# A minibinder's interface with methylglyoxal synthase

Methylglyoxal synthase is an enzyme that converts dihydroxyacetone phosphate into methylglyoxal and phosphate. The site considered here was mostly helical, with small contributions from a loop and a strand.

Target sequence: MKSRTGALPSRKQIALIAHDNKKQELSDWVCTHKKELEQHDLFATGTTGYKLAAETGLKVEKYISGPLGGDQQIGAKISTGEIDVLIFFWDPFEPMPHDPDVKALLRIAAVWNIPVACNPASADFVITSPLIKQSYERQIPDYEAYIAERTKKL

Starting minibinder, 71 residues: GRSRAEVDRLLAESLDVLRDRPEAARAVLFFYRVARDARASNDTVHSILRFILLGFAGNDPRGRAVLRRNQ

Modelled complex:
């Protein structure tokens, strides 16, 4: 796949998502790291966003989950470079209706090569890294080059 | 499973809904092409396209209509 260098800005756009049984764990984690998190722009879905704002006092931008869901809105934002870090505490024991959405979101984050953490330990490594405060260059897909090459093969 | 025609219809309708949002349309087309080149099943491509369209246009009545037609 053709790739190019893309930068995550020093002020990160951080998505904060949790399944219902993980929402308190996410809130506790956000409280622990409040001083770093307030240096960035924070985004959450619906009730998670209200919980985080109430319990932590941080400014959290809230996506209104349409009838179809906030995870997909986050995925769209990753795909357009509007989300730089994904903190997604998904529930590995919850019955299967969410598995395709979890997989799709993680696939998008992997393709766009952004930091992802799905549990408090991994999230600690992400938020305490010196890289969280810096512009960070990484390889991402070169959409136009990739399409041009595949079109020649057609 | 899904037919190639069902996937192609979902793609075409998705691009039409996103005609005024070129970055979104390019993202949809990119994931479609990558999945096709990787020989993903029609079911997988369809699921990816629905997820992405929902994210860009789930609050748009036209997007919701496409999603209903292509369940």
């Amino acid at each position: 796949m053709k790739s190019r260098t893309g930068a995550l800005p020093s002020r990160k756009q951080i998505a904060l998502i949790a399944h219902d049984n993980k929402k308190q764990e996410l809130s506790d984690w956000v409280c622990t790291h409040k001083k770093e998190l307030e240096q960035h722009d924070l985004f959450a879905t619906g009730t998670t966003g209200y919980k985080l704002a109430a319990e932590t006092g941080l400014k959290v931008e809230k996506y209104i989950s349409g009838p179809l869901g906030g995870d997909q809105q986050i995925g769209a934002k990753i795909s357009t470079g509007e989300i730089d870090v994904l903190i997604f505490f998904w529930d590995p024991f919850e019955p299967m209706p969410h598995d395709p959405d979890v997989k799709a979101l993680l696939r998008i984050a992997a393709v766009w090569n952004i930091p992802v953490a799905c549990n408090p330990a991994s999230a600690d490594f992400v938020i305490t890294s010196p890289l969280i405060k810096q512009s960070y260059e990484r390889q991402i897909p070169d959409y136009e080059a990739y399409i041009a090459e595949r079109t020649k093969k057609l | 499973g899904r037919s190639r025609a069902e996937v192609d219809r979902l793609l075409a309708e998705s691009l039409d809904v996103l005609r005024d949002r070129p970055e979104a349309a390019r993202a949809v087309l990119f994931f479609y092409r990558v999945a096709r080149d990787a020989r993903a099943s029609n079911d997988t491509v369809h699921s990816i396209l629905r997820f992405i369209l929902l994210g860009f246009a789930g609050n748009d009545p036209r997007g919701r209509a496409v999603l209903r037609r292509n369940q």

All structures and effects on binding were computed, not measured. Each round applied one or two swaps to the best design so far, and only improvements were carried forward.

## The binder's third helix

Round 1 made T44E in the third helix. The starting design could not be placed reliably on the target, so Thr44 had no contacts to assign. The variant was predicted to associate far more readily, and the swap was kept. Glu44 lay against the target's Lys103 and Ala104 and formed a salt bridge with Arg107. An acid facing this basic patch probably helped fix the binder's position.

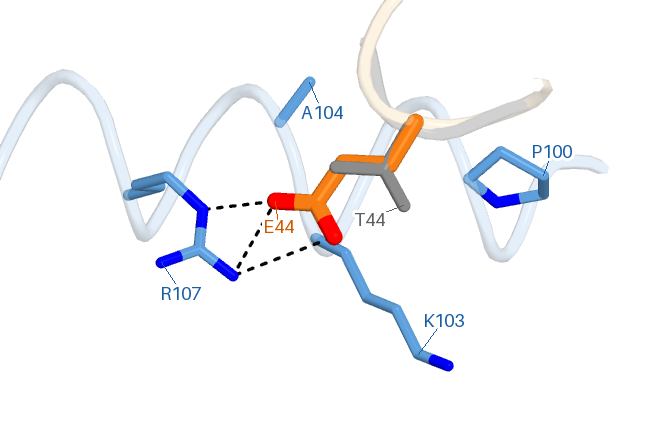
T44E near target Lys103, Ala104 and Arg107, with the old binder laid onto the new pose, the old side chain gray, the new one orange and target residues blue. Dashes in these pictures mark polar contacts in a single prediction; the text goes by what most predictions agree on, which may be fewer bonds.

Round 2 tried G55Y, where glycine had just grazed the target's Ala76 and Thr80. Binding was expected to weaken sharply. Tyr55 rested on Thr80, but the binder's Phe56 lost that contact and its Arg50 lost a hydrogen bond to target Gln72. The ring may have wedged the surfaces apart.

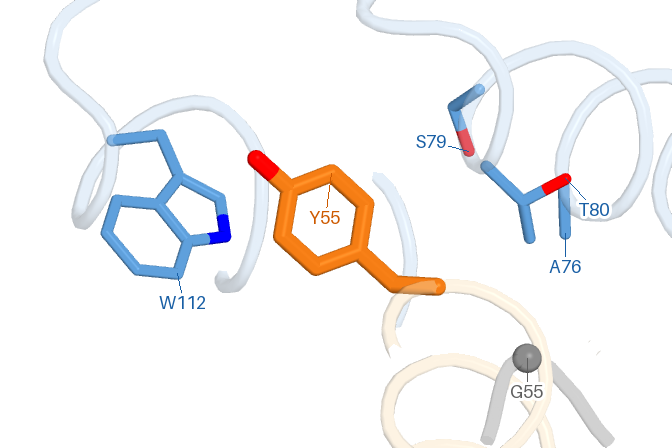
G55Y beside target Ala76, Ser79, Thr80 and Trp112.

In round 3, D43A replaced an aspartate that sat against the target's Pro100. Predicted affinity sank far below that of the best design so far, and the binder no longer had a dependable placement. The Pro100 contact alone did not explain so large a loss.

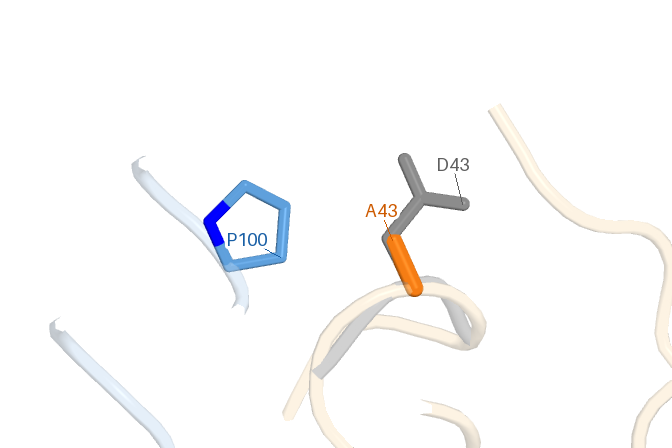
D43A near target Pro100, with the variant laid onto the earlier design's pose.

## Across the second and third helices

Round 4 made A27K in the second helix, where alanine had only brushed the target's Tyr143. The variant was modelled as associating more readily and became the best design so far. Lys27 lay against Tyr143, its long carbon chain probably covering ring surface that alanine could not reach. The gain came despite the loss of binder Arg50's hydrogen bond to target Gln72.

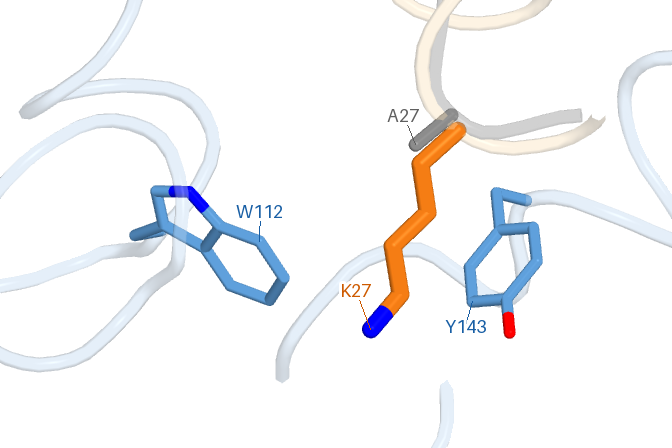
A27K with target Trp112 and Tyr143.

Round 5 applied I48W to a third-helix isoleucine nestled against the target's Ala104 and Ile108. The interaction was predicted to weaken greatly. Trp48 only skimmed Ala104, suggesting that its broad ring fitted poorly in a space suited to isoleucine.

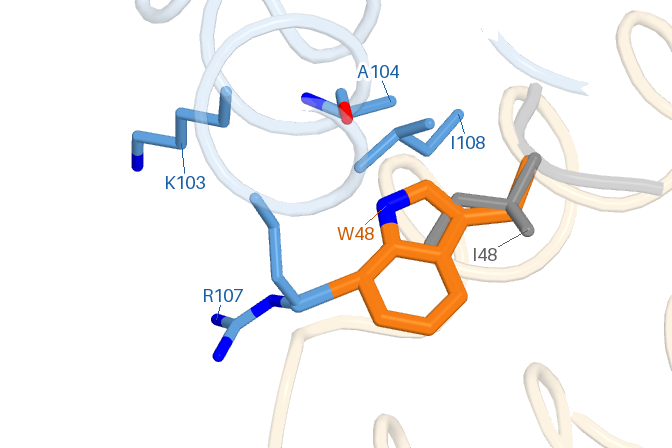
I48W with target Lys103, Ala104, Arg107 and Ile108.

Round 6 tested S47I. Ser47 had touched the target's Pro100 and Asp101, hydrogen bonding to the latter. Computed affinity fell. Ile47 touched both and reached target Ala104, but could not make the hydrogen bond. The binder also lost Arg50's salt bridge to Asp101 and Phe51's packing against Asp101 and Ala104. A greasy, branched side chain seemed to unsettle this polar spot.

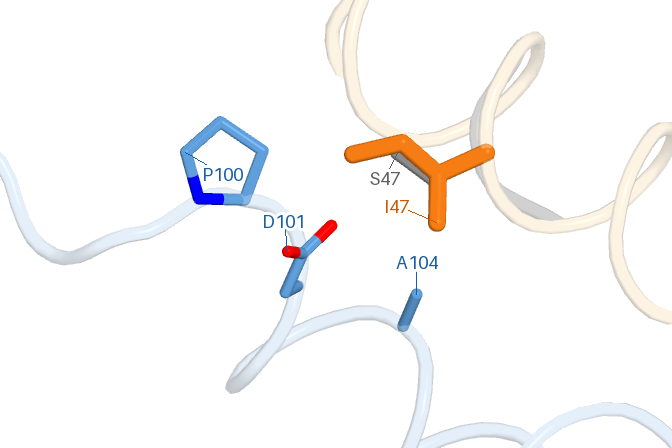
S47I beside target Pro100, Asp101 and Ala104.

In round 7, F30G removed a second-helix ring seated among the target's Val111, Pro141, Tyr143, Tyr146 and Ile147. The variant was predicted to associate less readily. Gly30 kept only faint contact with Tyr143 and Ile147, and the binder's Lys27 no longer lay against Tyr143. Glycine probably left this hydrophobic pocket unfilled and may also have loosened the helix.

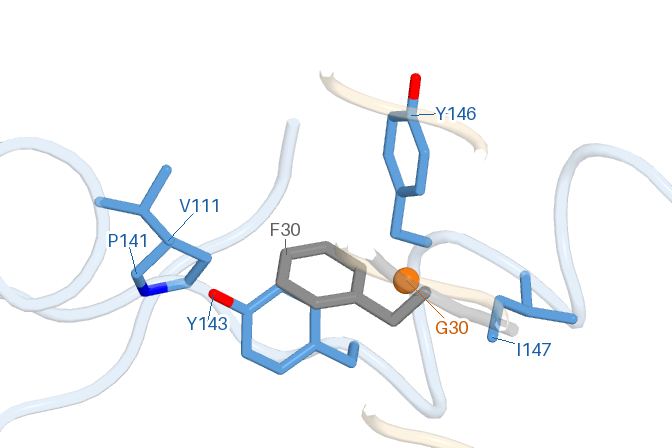
F30G among target Val111, Pro141, Tyr143, Tyr146 and Ile147.

Round 8 combined F51M and I52V in the third helix. Phe51 had contacted the target's Gln72, Gly75, Asp101, Ala104, Leu105 and Ile108, while Ile52 had scarcely reached its Ser79. Binding was expected to strengthen, and both swaps were carried forward. Met51 kept the same neighbors, and Val52 settled against Ser79. The binder's Ser47 gained a hydrogen bond to Gln72 while losing its packing against Asp101. Slimmer side chains may have let the helix sit more snugly, though neither swap could be credited alone.

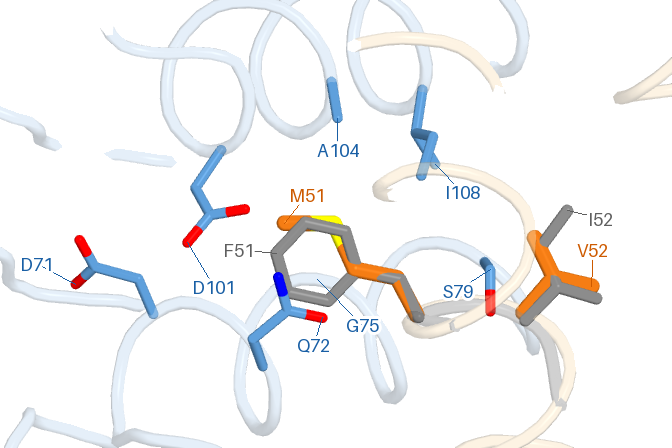
F51M and I52V with target Gln72, Gly75, Ser79, Asp101, Ala104 and Ile108.

## Around the target's Arg107 and Tyr143

Round 9 paired A35M with E44F. Ala35, in the second helix, had lightly touched the target's Arg107, while Glu44 had formed the salt bridge to it and lain against target Lys103 and Ala104. Predicted affinity dropped steeply, and no trustworthy pose remained. Losing the charge pair was a plausible cause, but the methionine might also have contributed.

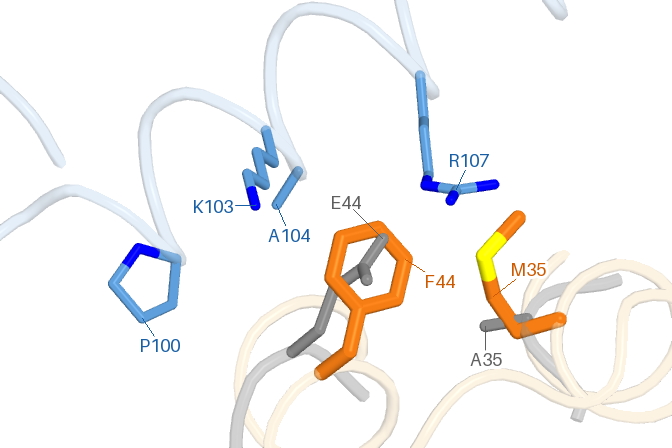
E44F and A35M with target Pro100, Lys103, Ala104 and Arg107.

Round 10 tried E23V, at a second-helix glutamate that just reached the target's Tyr143. The variant was predicted to associate about as readily as the best design so far and was not kept. Val23 made the same glancing contact, so this position probably mattered little.

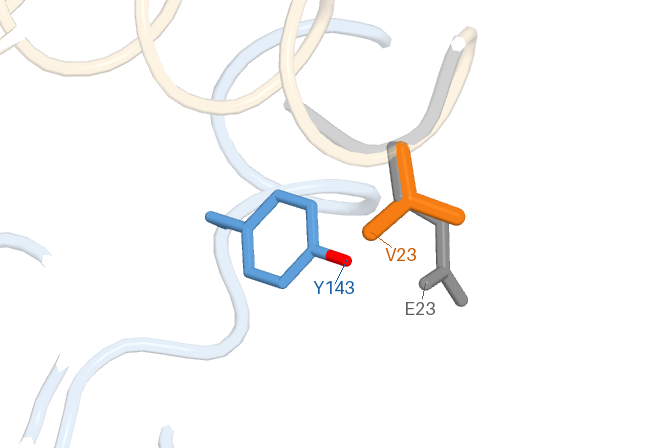
E23V near target Tyr143.

Round 11 made E44W alone, replacing the glutamate that met the target's Lys103, Ala104 and Arg107. Binding was expected to weaken severely, and the binder's placement became uncertain. Threonine, phenylalanine and tryptophan at this position had all gone with unreliable poses, suggesting that the basic patch needed an opposite charge more than it needed bulk.

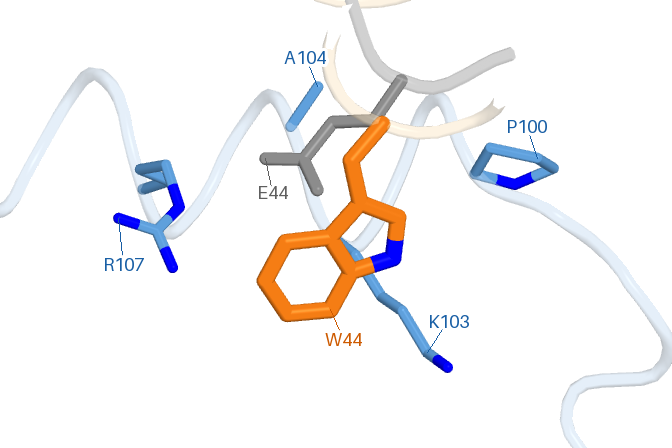
E44W with target Pro100, Lys103, Ala104 and Arg107.

## The middle and end of the third helix

Round 12 combined G55T and F56Q. Gly55 had grazed the target's Ala76, Ser79 and Thr80, and Phe56 had rested on Thr80. The variant was modelled as associating far less readily. Thr55 pressed against Ala76 and Thr80, while Gln56 hardly reached Thr80. The binder's Phe31 replaced its Val52 against Ser79, and its Leu54 lost packing with target Gln72. Crowding at position 55, loss of the neighboring ring, or both could have been responsible.

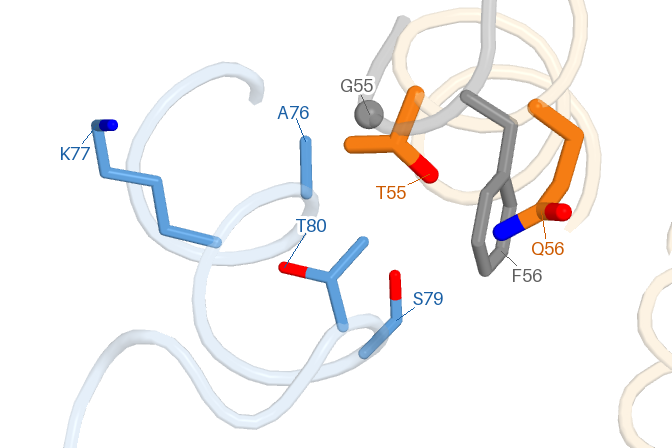
G55T and F56Q beside target Ala76, Lys77, Ser79 and Thr80.

In round 13, R50S replaced the arginine that formed a salt bridge with the target's Asp101. Binding was predicted to stay about the same, and arginine was retained. Ser50 only brushed target Leu68, and the binder's Ser47 lost its hydrogen bond to target Gln72. Neither that bond nor this salt bridge appeared essential.

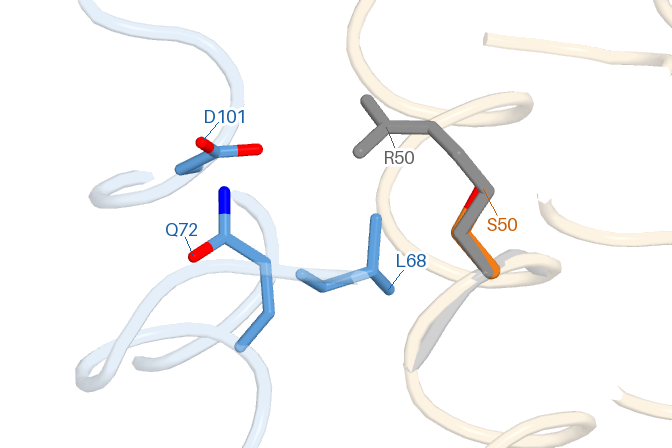
R50S with target Leu68, Gln72 and Asp101.

Round 14 applied I48W to a binder now carrying A27K, F51M and I52V, with Ile48 still against the target's Ala104 and Ile108. Computed affinity fell far below that of the best design so far. This time Trp48 kept both contacts and the binder's Phe30 reached target Met1, but its Val52 came off target Ser79. The ring probably found room only by disturbing the fit farther along the helix.

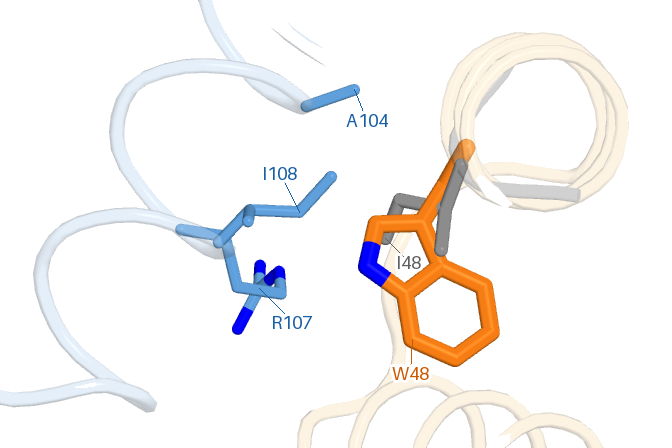
I48W beside target Ala104, Arg107 and Ile108.

## The second helix and the surface near target Thr80

Round 15 joined F31M with D37E in the second helix. Phe31 had lain against the target's Ile108, Val111 and Trp112, while Asp37 had made a hydrogen bond to its Tyr146 and a salt bridge to its Arg150. The variant was predicted to associate less readily. Glu37 preserved both polar links, but Met31 lost Ile108. The binder's Val52 also left target Ser79, although its Phe30 reached target Met1 and its Met51 backbone gained a hydrogen bond to target Gln72. Poorer hydrophobic packing was a plausible cause, but the swaps were not tested separately.

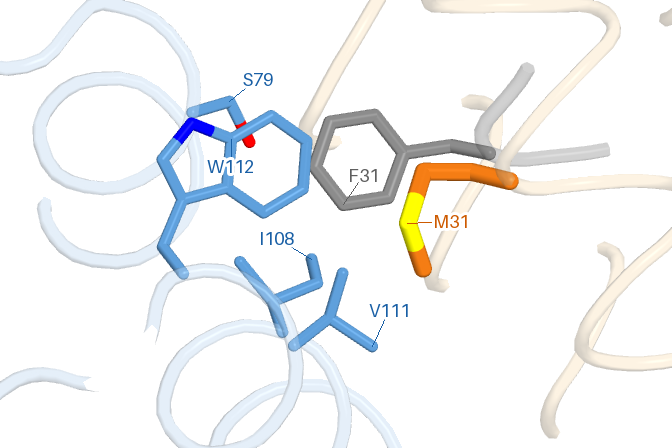
F31M with target Ser79, Ile108, Val111 and Trp112.

Round 16 made G55H, at the glycine skimming the target's Ala76, Ser79 and Thr80. Binding was expected to weaken greatly. His55 lay against Ala76 and Thr80, while the binder's Val52 and Phe56 lost their packing against Ser79 and Thr80, respectively. Contacts around target Gln72 and Asp101 also rearranged. As with tyrosine, the ring seemed to displace its neighbors.

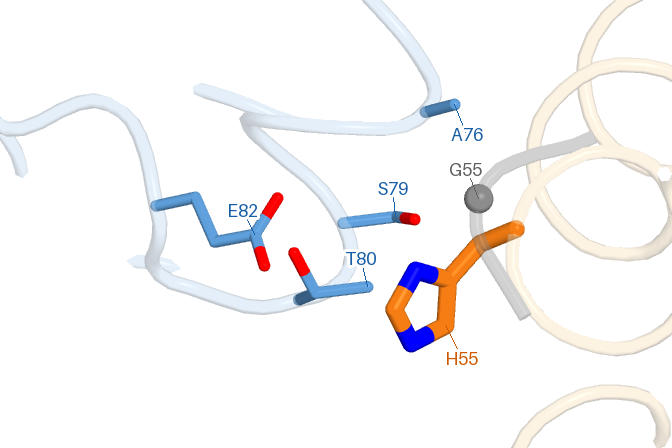
G55H beside target Ala76, Ser79, Thr80 and Glu82.

Round 17 combined F30Q and R50Q. Phe30 had occupied the pocket around the target's Val111, Tyr143 and Tyr146, and Arg50 had paired with its Asp101. Predicted affinity dropped sharply. Gln30 met target Glu144 instead of the pocket, and Gln50 just grazed target Leu68. Along the second helix, Arg26 and Lys27 lost packing, and Val34 shifted from Tyr146 to Tyr143. Since R50S had been tolerated and F30G had not, the missing ring was the likelier cause.

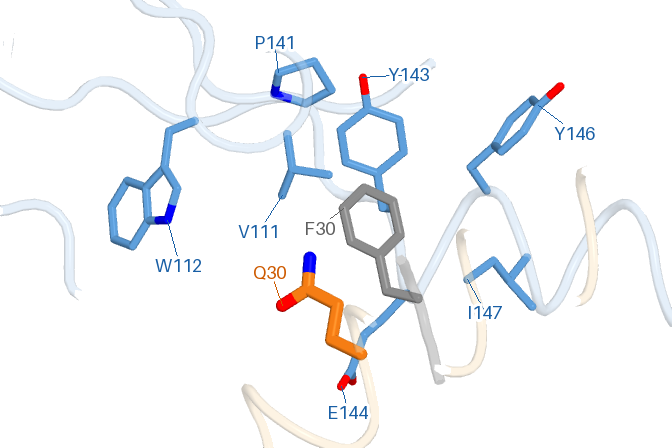
F30Q among target Val111, Pro141, Tyr143, Glu144, Tyr146 and Ile147.

Round 18 tried G55E, again at the glycine lightly touching the target's Ala76, Ser79 and Thr80. The variant was predicted to associate far less readily. Glu55 pressed against Ala76 and Thr80 and brought its negative charge near target Glu82. The binder's Phe31 displaced its Val52 at Ser79, and its Ser47 lost the hydrogen bond to target Gln72. Repulsion may have added to the cost, but every replacement here had fared badly, pointing to lack of room.

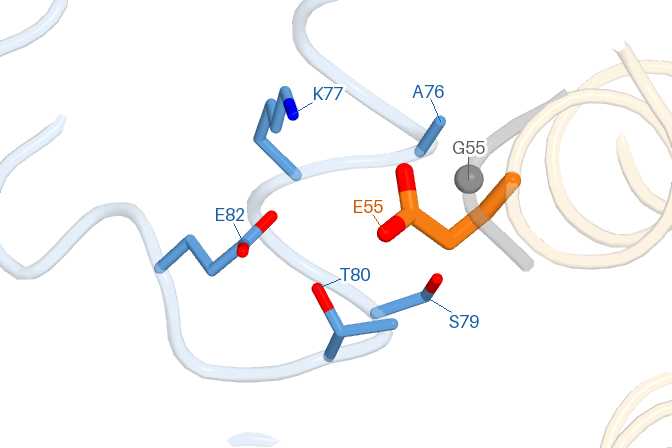
G55E with target Ala76, Lys77, Ser79, Thr80 and Glu82.

## The whole interface

The best design overall came from round 8 and carried A27K, T44E, F51M and I52V. It had a confidently modelled interface and was predicted to bind far better than the start.

Final sequence: GRSRAEVDRLLAESLDVLRDRPEAARKVLFFYRVARDARASNDEVHSILRMVLLGFAGNDPRGRAVLRRNQ

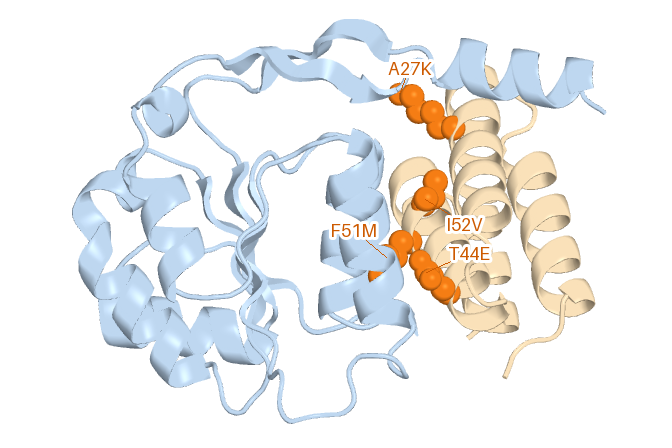
The final complex, with the target pale blue, the binder pale orange and side chains that differ from the start as orange spheres.

The predictions favored a closely fitted hydrophobic core spread over two binder helices. On the second, that meant aromatic rings, with Phe30 in the target's tyrosine-lined pocket and probably Phe31 against its Ile108, Val111 and Trp112, plus a long side chain such as Lys27 on target Tyr143. On the third, it meant moderately sized nonpolar residues: Ile48, and Met51 together with Val52.

Around that core, they favored an acid at binder position 44 facing target Arg107, aspartate at 43 beside target Pro100, and a small hydrogen-bonding residue at 47 near target Asp101. The binder's Arg26 and Asp37 formed salt bridges with target Glu144 and Arg150, though their individual worth was untested. Binder positions 23 and 50 tolerated the single swaps tried.

The predictions argued against aromatic residues at binder position 44, alanine at 43, isoleucine at 47, tryptophan at 48 and removal of the ring at 30. At position 55, where the binder passed close to the target's Ala76 and Thr80, they favored glycine over every alternative tried.